# Side-chain substitutions in a minibinder against a bacterial endonuclease

The target is an endonuclease, or possibly one domain of it, from the Terrabacteria group.

Target sequence: MTPWERKLWYEYLRFRPEHFRRQKPIGEYIADFSSEQAKLIIELDGGGHYSEQQRSADELRTGELEKEGFTVLRFSNYDVDCNFEGVCRAIESAIA

Starting binder sequence: SAEEERRDILRRMKRWLRKYRETVPSLIQDFVESAAEAEAAGDEEELEFIERDFREDMRDQAQSLPRQGRTFRERLREVAERERRQQ

All structures and effects described here come from a structural model and, though plausible, have not been verified by measurement.

Step 1. With Glu37→Asp and Asp57→Gln, predicted affinity decreases, and the starting design is kept. In binder helix 2, Asp57 forms salt bridges with target Arg21 and Arg22, whereas neutral Gln only rests against Arg22. Position 37 has no steady target contact in either form, so the lost charge pairing is the likelier cause.

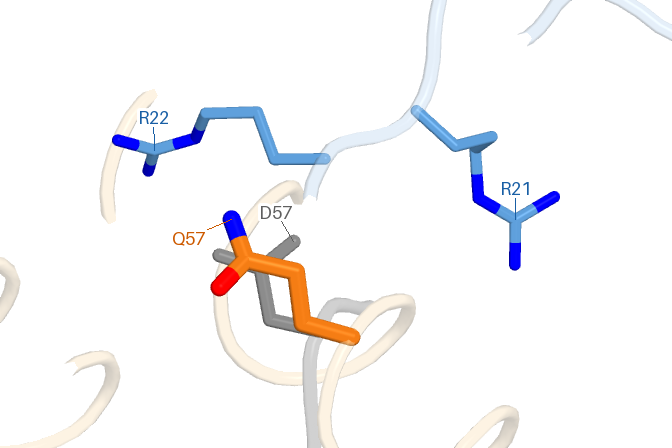
Asp57→Gln beside target Arg21 and Arg22, with the old side chain gray, the new one orange and target residues blue. In every panel, a dashed line is a polar contact in that particular model; the text goes by what most predictions agree on, which may be fewer bonds.

Step 2. Trp16→Glu and Asp53→Asn lower predicted affinity and are discarded. In helix 1, Glu16 lies against target Glu28 as Trp did, but puts one acid beside another. Asn53 touches target Trp9 and hydrogen-bonds to Arg21, yet lacks the salt bridge from Asp to Arg14. Either change in charge could be responsible.

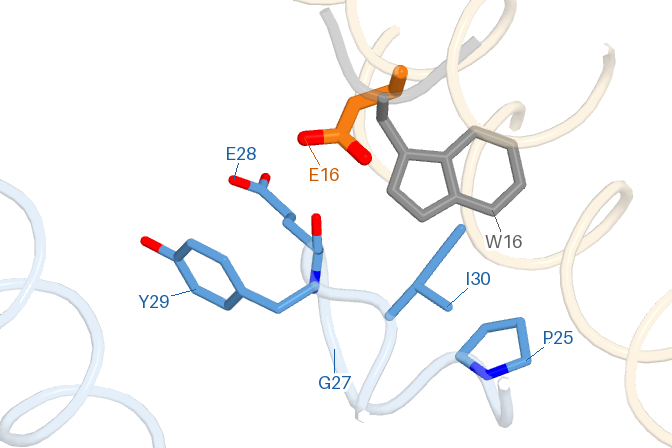
Trp16→Glu with target Pro25, Glu28 and Ile30.

Step 3. Predicted affinity falls sharply with Leu27→Ser and Glu56→Lys, and neither is kept. The model cannot place this variant confidently on the target. Leu27 normally lies against target Arg22 and Gln23, and Glu56 against Arg21. Ser probably offers too little nonpolar surface, while Lys may be repelled by the arginine.

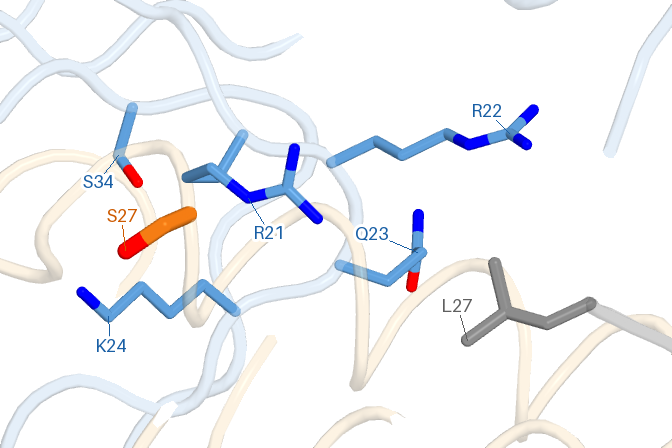
Leu27→Ser, overlaid on the earlier design's pose, with target Arg22 and Gln23.

Step 4. The predicted effect of Ser26→Ala and Phe49→Arg is positive, making this the best design so far. Ala26 gives up a hydrogen bond to the backbone of target Met1. Phe49 only grazes target Arg14, while Arg49 reaches Phe15, at the price of a like charge near Arg14. Binder Asp53 gains contact with target Trp9, and Asp57 loses its salt bridge to Arg21. The added packing may outweigh the losses, but the contacts give no clear explanation.

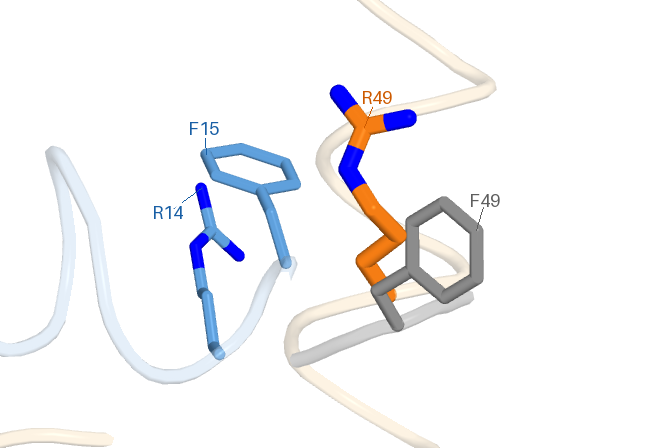
Phe49→Arg beside target Arg14 and Phe15.

Step 5. With Asp30→Val and Asp53→Arg, predicted affinity is far lower than for the step 4 design, which is retained. No reliable binding pose emerges. Binder Asp30 forms salt bridges with target Arg6 and Arg22 and a hydrogen bond with Tyr10, none of which a Val side chain can make. Arg53 replaces an acid lying against target Trp9 and probably adds repulsion near Arg14.

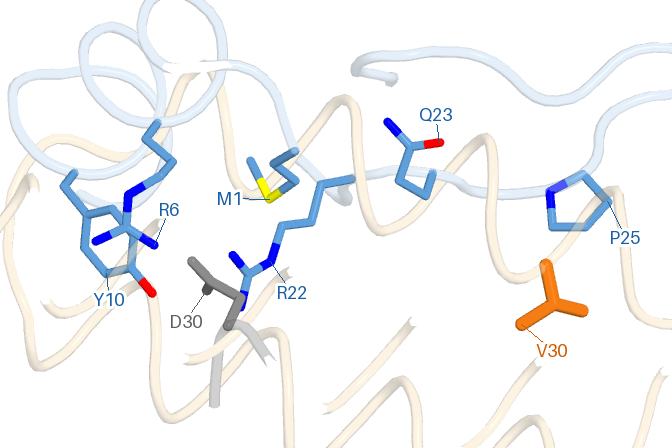
Asp30→Val, overlaid on the earlier design's pose, with target Arg6, Tyr10 and Arg22.

Step 6. Arg12→Tyr and Lys19→Gln reduce predicted affinity and are dropped. Tyr12 touches target Glu28 but cannot replace the salt bridge made by Arg, and binder Phe72 and Arg75 also stop packing against Glu28. Gln19 preserves the contact of Lys with target Ile30, so the weaker hold on Glu28 seems the more probable cause.

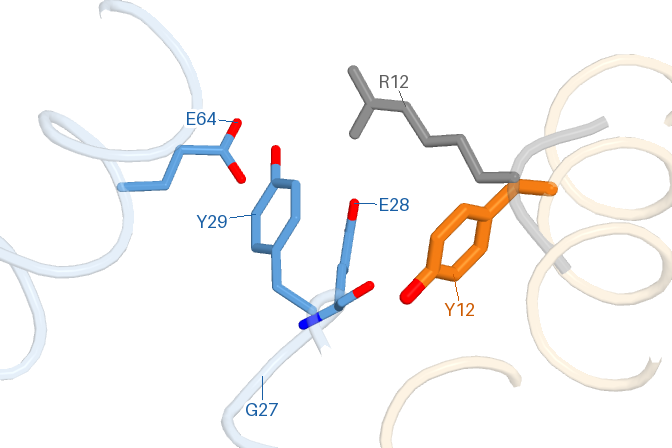
Arg12→Tyr with target Glu28 and Glu64.

Step 7. Asp60→Glu and Gln61→Asn have a strongly negative predicted effect and are not adopted. Glu60 stays against target Lys24 but loses the salt bridge to Arg21 despite keeping its charge, which suggests that side-chain length matters. The shorter Asn61 loses both a hydrogen bond to the backbone of target Gln23 and contact with Pro25.

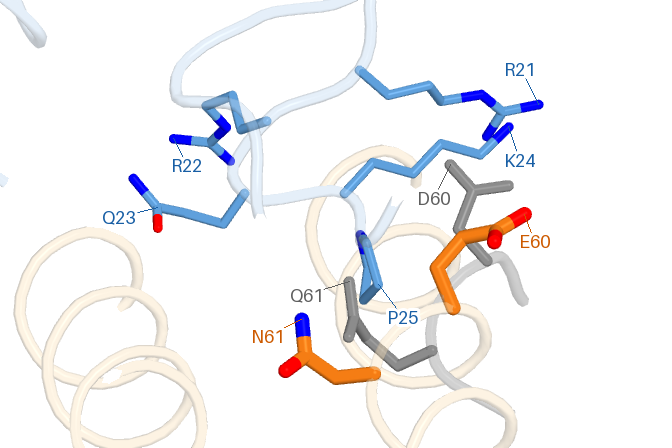
Asp60→Glu and Gln61→Asn along target Arg21 to Pro25.

Step 8. Predicted affinity decreases steeply with Arg12→Asn and Asp60→Glu, so the step 4 design stands. Asn12 hardly reaches target Glu28, the salt-bridge partner of Arg12. Glu60 lies against target Arg21 and Lys24 but again fails to form the salt bridge that Asp makes. Both helices thus lose a charge pair, and the two losses may add up.

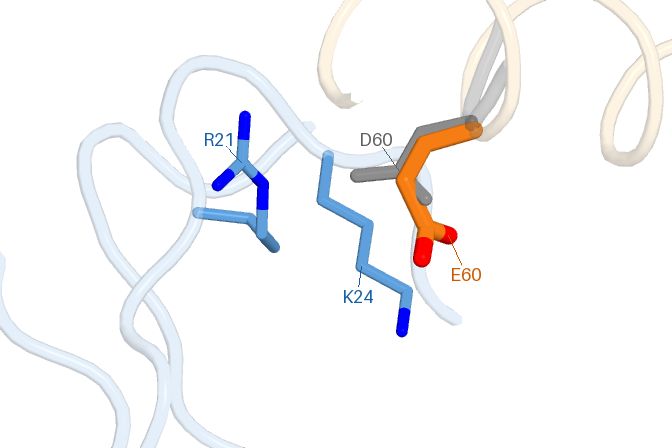
Asp60→Glu beside target Arg21 and Lys24.

Step 9. For Arg12→Gln with Asp60→Leu, predicted affinity is much lower, and the pair is set aside. Gln12 only brushes target Glu28. Leu60 rests on target Arg21 and Lys24 without offering a countercharge, and binder Glu56 also loses its salt bridge to Arg21. Packing alone appears to be a poor replacement for these charge pairs.

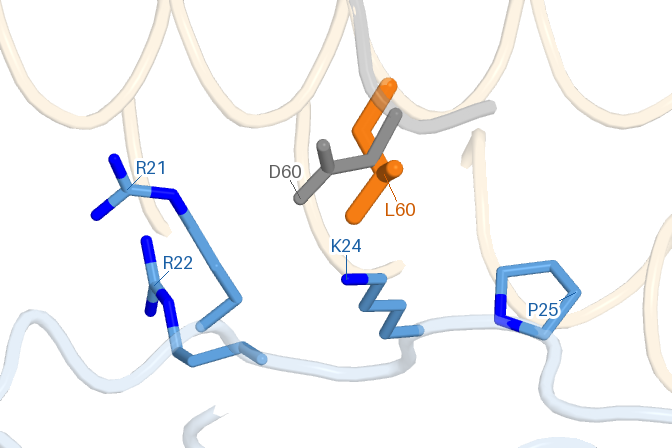
Asp60→Leu with target Arg21 and Lys24.

Step 10. Lys19→Ile and Glu46→Trp cause a large fall in predicted affinity and are not kept. Ile19 maintains contact with target Ile30. Trp46 trades the salt bridge from Glu to target Arg14 for glancing contacts with Tyr10 and Arg14, and binder Arg49 loses contact with target Phe15. The acid may matter both as a partner for Arg14 and as a counterweight to nearby Arg49.

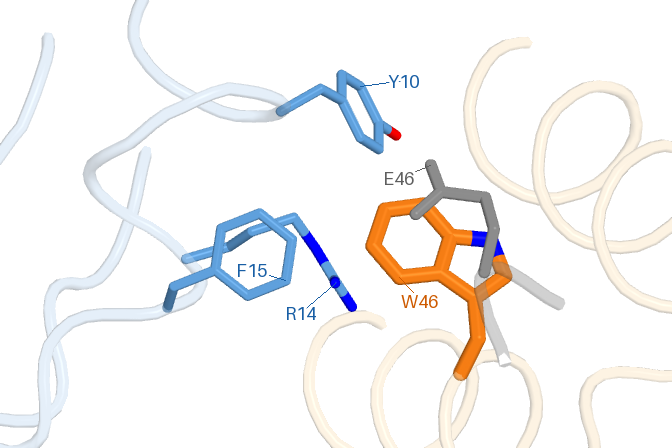
Glu46→Trp with target Tyr10, Arg14 and Phe15.

Step 11. Asp57→Ser and Thr71→Val leave predicted affinity about the same, and the step 4 design is retained. Ser57 gives up the salt bridge to target Arg22, while position 71 makes no steady target contact before or after. The contrast with step 1 may arise because Asp57 no longer pairs with Arg21 and has less to lose.

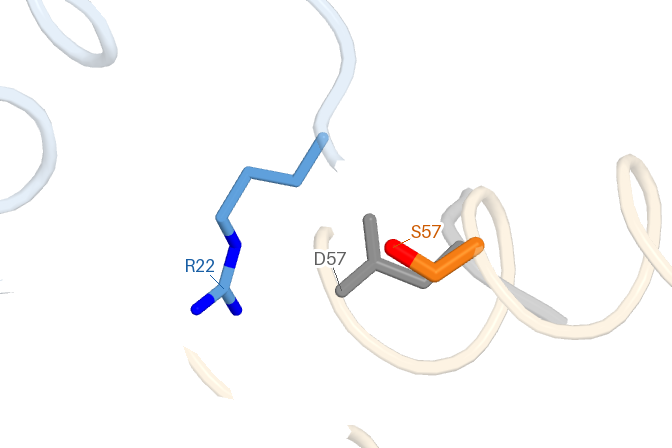
Asp57→Ser beside target Arg22.

Step 12. With Trp16→Phe and Asp53→Glu, predicted affinity rises, and both are carried forward. Where Trp packs against target Glu28, the smaller Phe also contacts Pro25 and Ile30. Glu53 keeps the contact with target Trp9 and restores a salt bridge to Arg14, plausibly through its longer reach. Either gain could offset the accompanying losses, which include the contact of binder Arg49 with Phe15 and the salt bridge from binder Glu56 to Arg21.

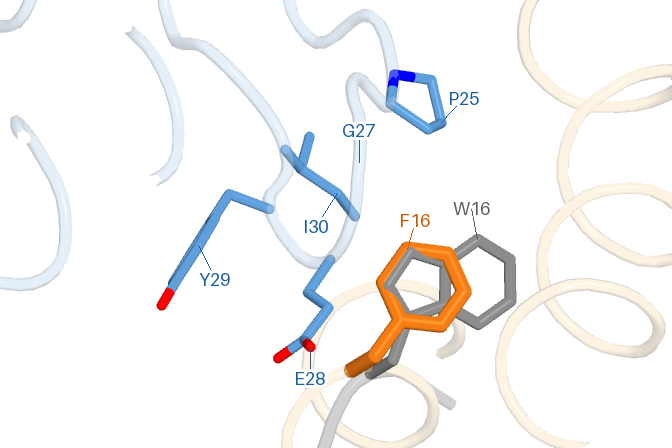
Trp16→Phe with target Pro25, Glu28 and Ile30.

Step 13. Predicted affinity is essentially unchanged by Gln61→Asn and Ser64→Gly, so the step 12 design remains the best design so far. Here Asn61 keeps both the hydrogen bond to the backbone of target Gln23 and the contact with Pro25, while Gly64 loses most of the contact Ser has with Pro25. This tolerance of Asn points toward Asp60→Glu as the main problem in step 7, although the surrounding sequence differs.

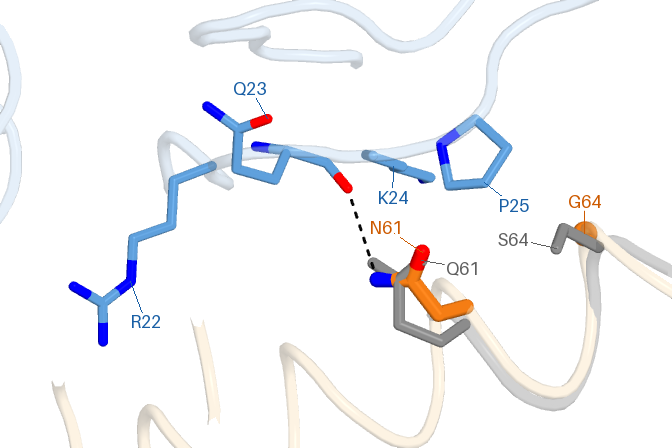
Gln61→Asn and Ser64→Gly along target Arg22 to Pro25.

Step 14. The predicted effect of Ala26→Ile and Glu56→Gln is neutral, and they are not adopted. Ile26 packs against target Met1 and Gln56 against target Arg21, each replacing a marginal contact. Glu56 has already lost its salt bridge, which may explain why its charge is dispensable.

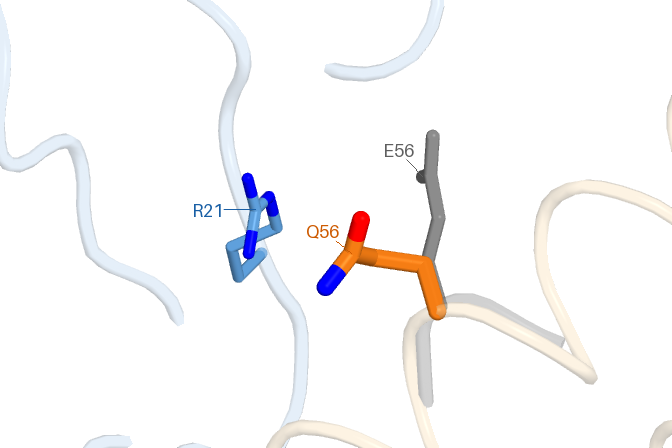
Glu56→Gln beside target Arg21.

Step 15. Asp30→Val and Glu53→Leu greatly decrease predicted affinity and are discarded. As in step 5, the binder has no dependable pose. Val30 cannot make the polar links of Asp to target Arg6, Tyr10 and Arg22, and Leu53 cannot pair with Arg14. Both steps alter the same two positions, so their contributions cannot be separated.

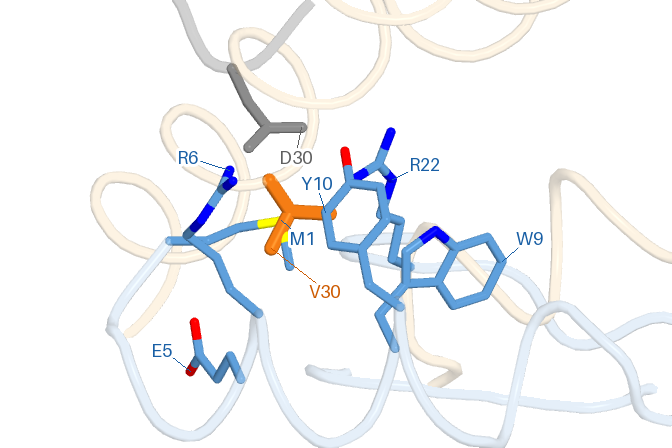
Asp30→Val, overlaid on the earlier design's pose, with target Arg6, Tyr10 and Arg22.

Step 16. Predicted affinity increases with Glu33→Arg and Thr71→Val, giving a new best design so far. Glu33 has no steady target contact, whereas Arg33 lies against target Arg6 despite their like charges. Val71 stays clear of the target. Elsewhere, binder Arg15 gains a salt bridge to target Glu28 and Asp30 gains contact with Met1, while Phe16 and Tyr20 stop packing against target Ile30. The benefit may be indirect and cannot be assigned to either substitution.

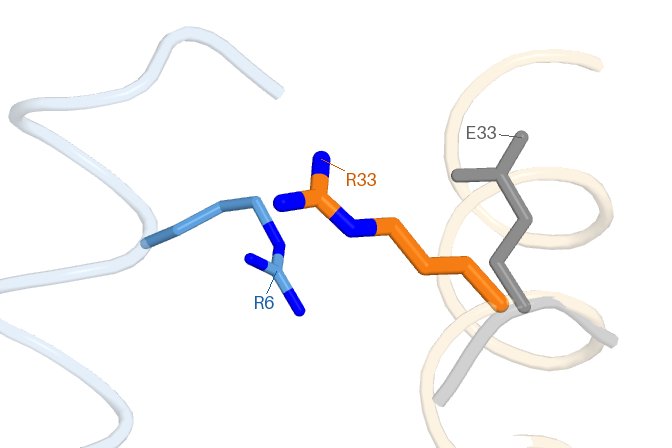
Glu33→Arg beside target Arg6.

Step 17. With Ala26→Arg and Ser64→Lys, predicted affinity falls far below that of the step 16 design, which is kept. Arg26, like Ala, scarcely meets target Met1. Lys64 adds target Ile30 to the contact Ser has with Pro25, but binder Arg15 loses its salt bridge to Glu28 and Asp57 packs less against Arg22. Extra bulk or positive charge may shift the binder, though the contacts do not account for so large a drop.

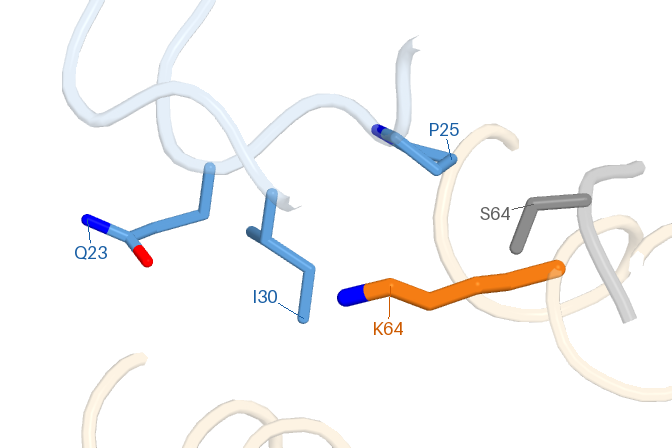
Ser64→Lys with target Gln23, Pro25 and Ile30.

Step 18. Tyr20→Lys and Arg77→Ala make little difference to predicted affinity and are not carried forward. Lys20 packs against target Ile30, which Tyr only skims, and position 77 has no steady target contact in either form. The added contact apparently contributes little.

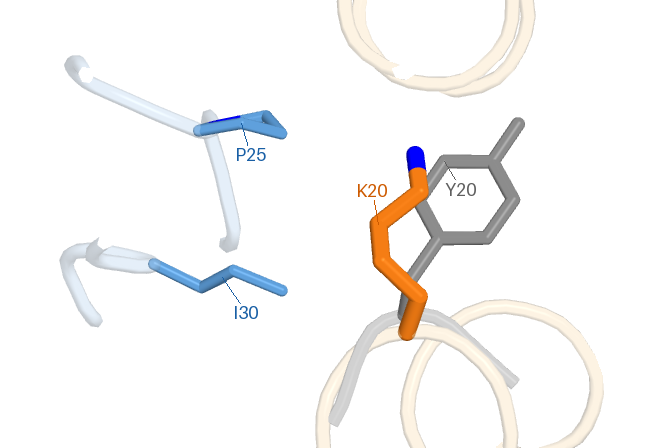
Tyr20→Lys with target Pro25 and Ile30.

The best design overall is that of step 16, which carries Trp16→Phe, Ser26→Ala, Glu33→Arg, Phe49→Arg, Asp53→Glu and Thr71→Val. Its predicted affinity is far higher than that of the starting design, and its interface is modelled with confidence.

Final binder sequence: SAEEERRDILRRMKRFLRKYRETVPALIQDFVRSAAEAEAAGDEEELERIEREFREDMRDQAQSLPRQGRVFRERLREVAERERRQQ

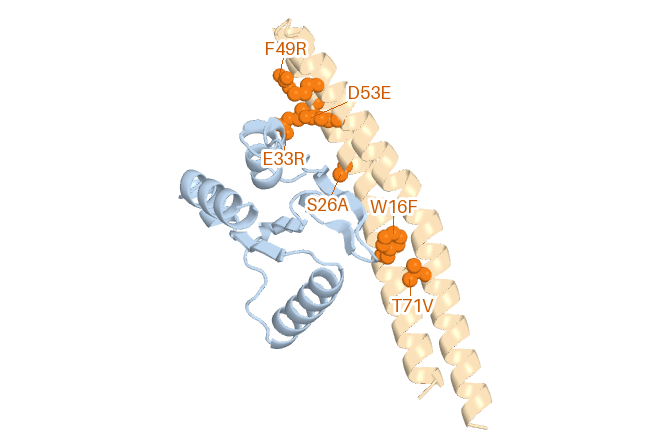
The final complex, with the target pale blue, the binder pale orange and side chains that differ from the start shown as orange spheres.

Although every substitution is tested as part of a pair, the predictions broadly favor a binder that answers the target's arginines with well-placed acids. Binder Asp30 engages target Arg6, Tyr10 and Arg22, Glu46 and Glu53 pair with Arg14, and Asp60 pairs with Arg21, where the short Asp appears preferable to Glu. Target Glu28 calls for the opposite charge, supplied by binder Arg12, Arg15 and Arg75. Around these pairs, the predictions favor an aromatic Phe16 against target Glu28, a nonpolar Leu27 against Arg22 and Gln23, and an amide at position 61 that can hydrogen-bond to the Gln23 backbone.

Binder Arg33 and Arg49 are accommodated beside target arginines, and neutral residues can be tolerated at positions 56 and 57 once the first pairs no longer with Arg21 and the second only with Arg22. The predictions argue against removing the charges at binder positions 12, 30, 46, 53 and 60 and, more tentatively, against an acid at 16, Ser at 27, or long basic side chains at 26, 56 and 64.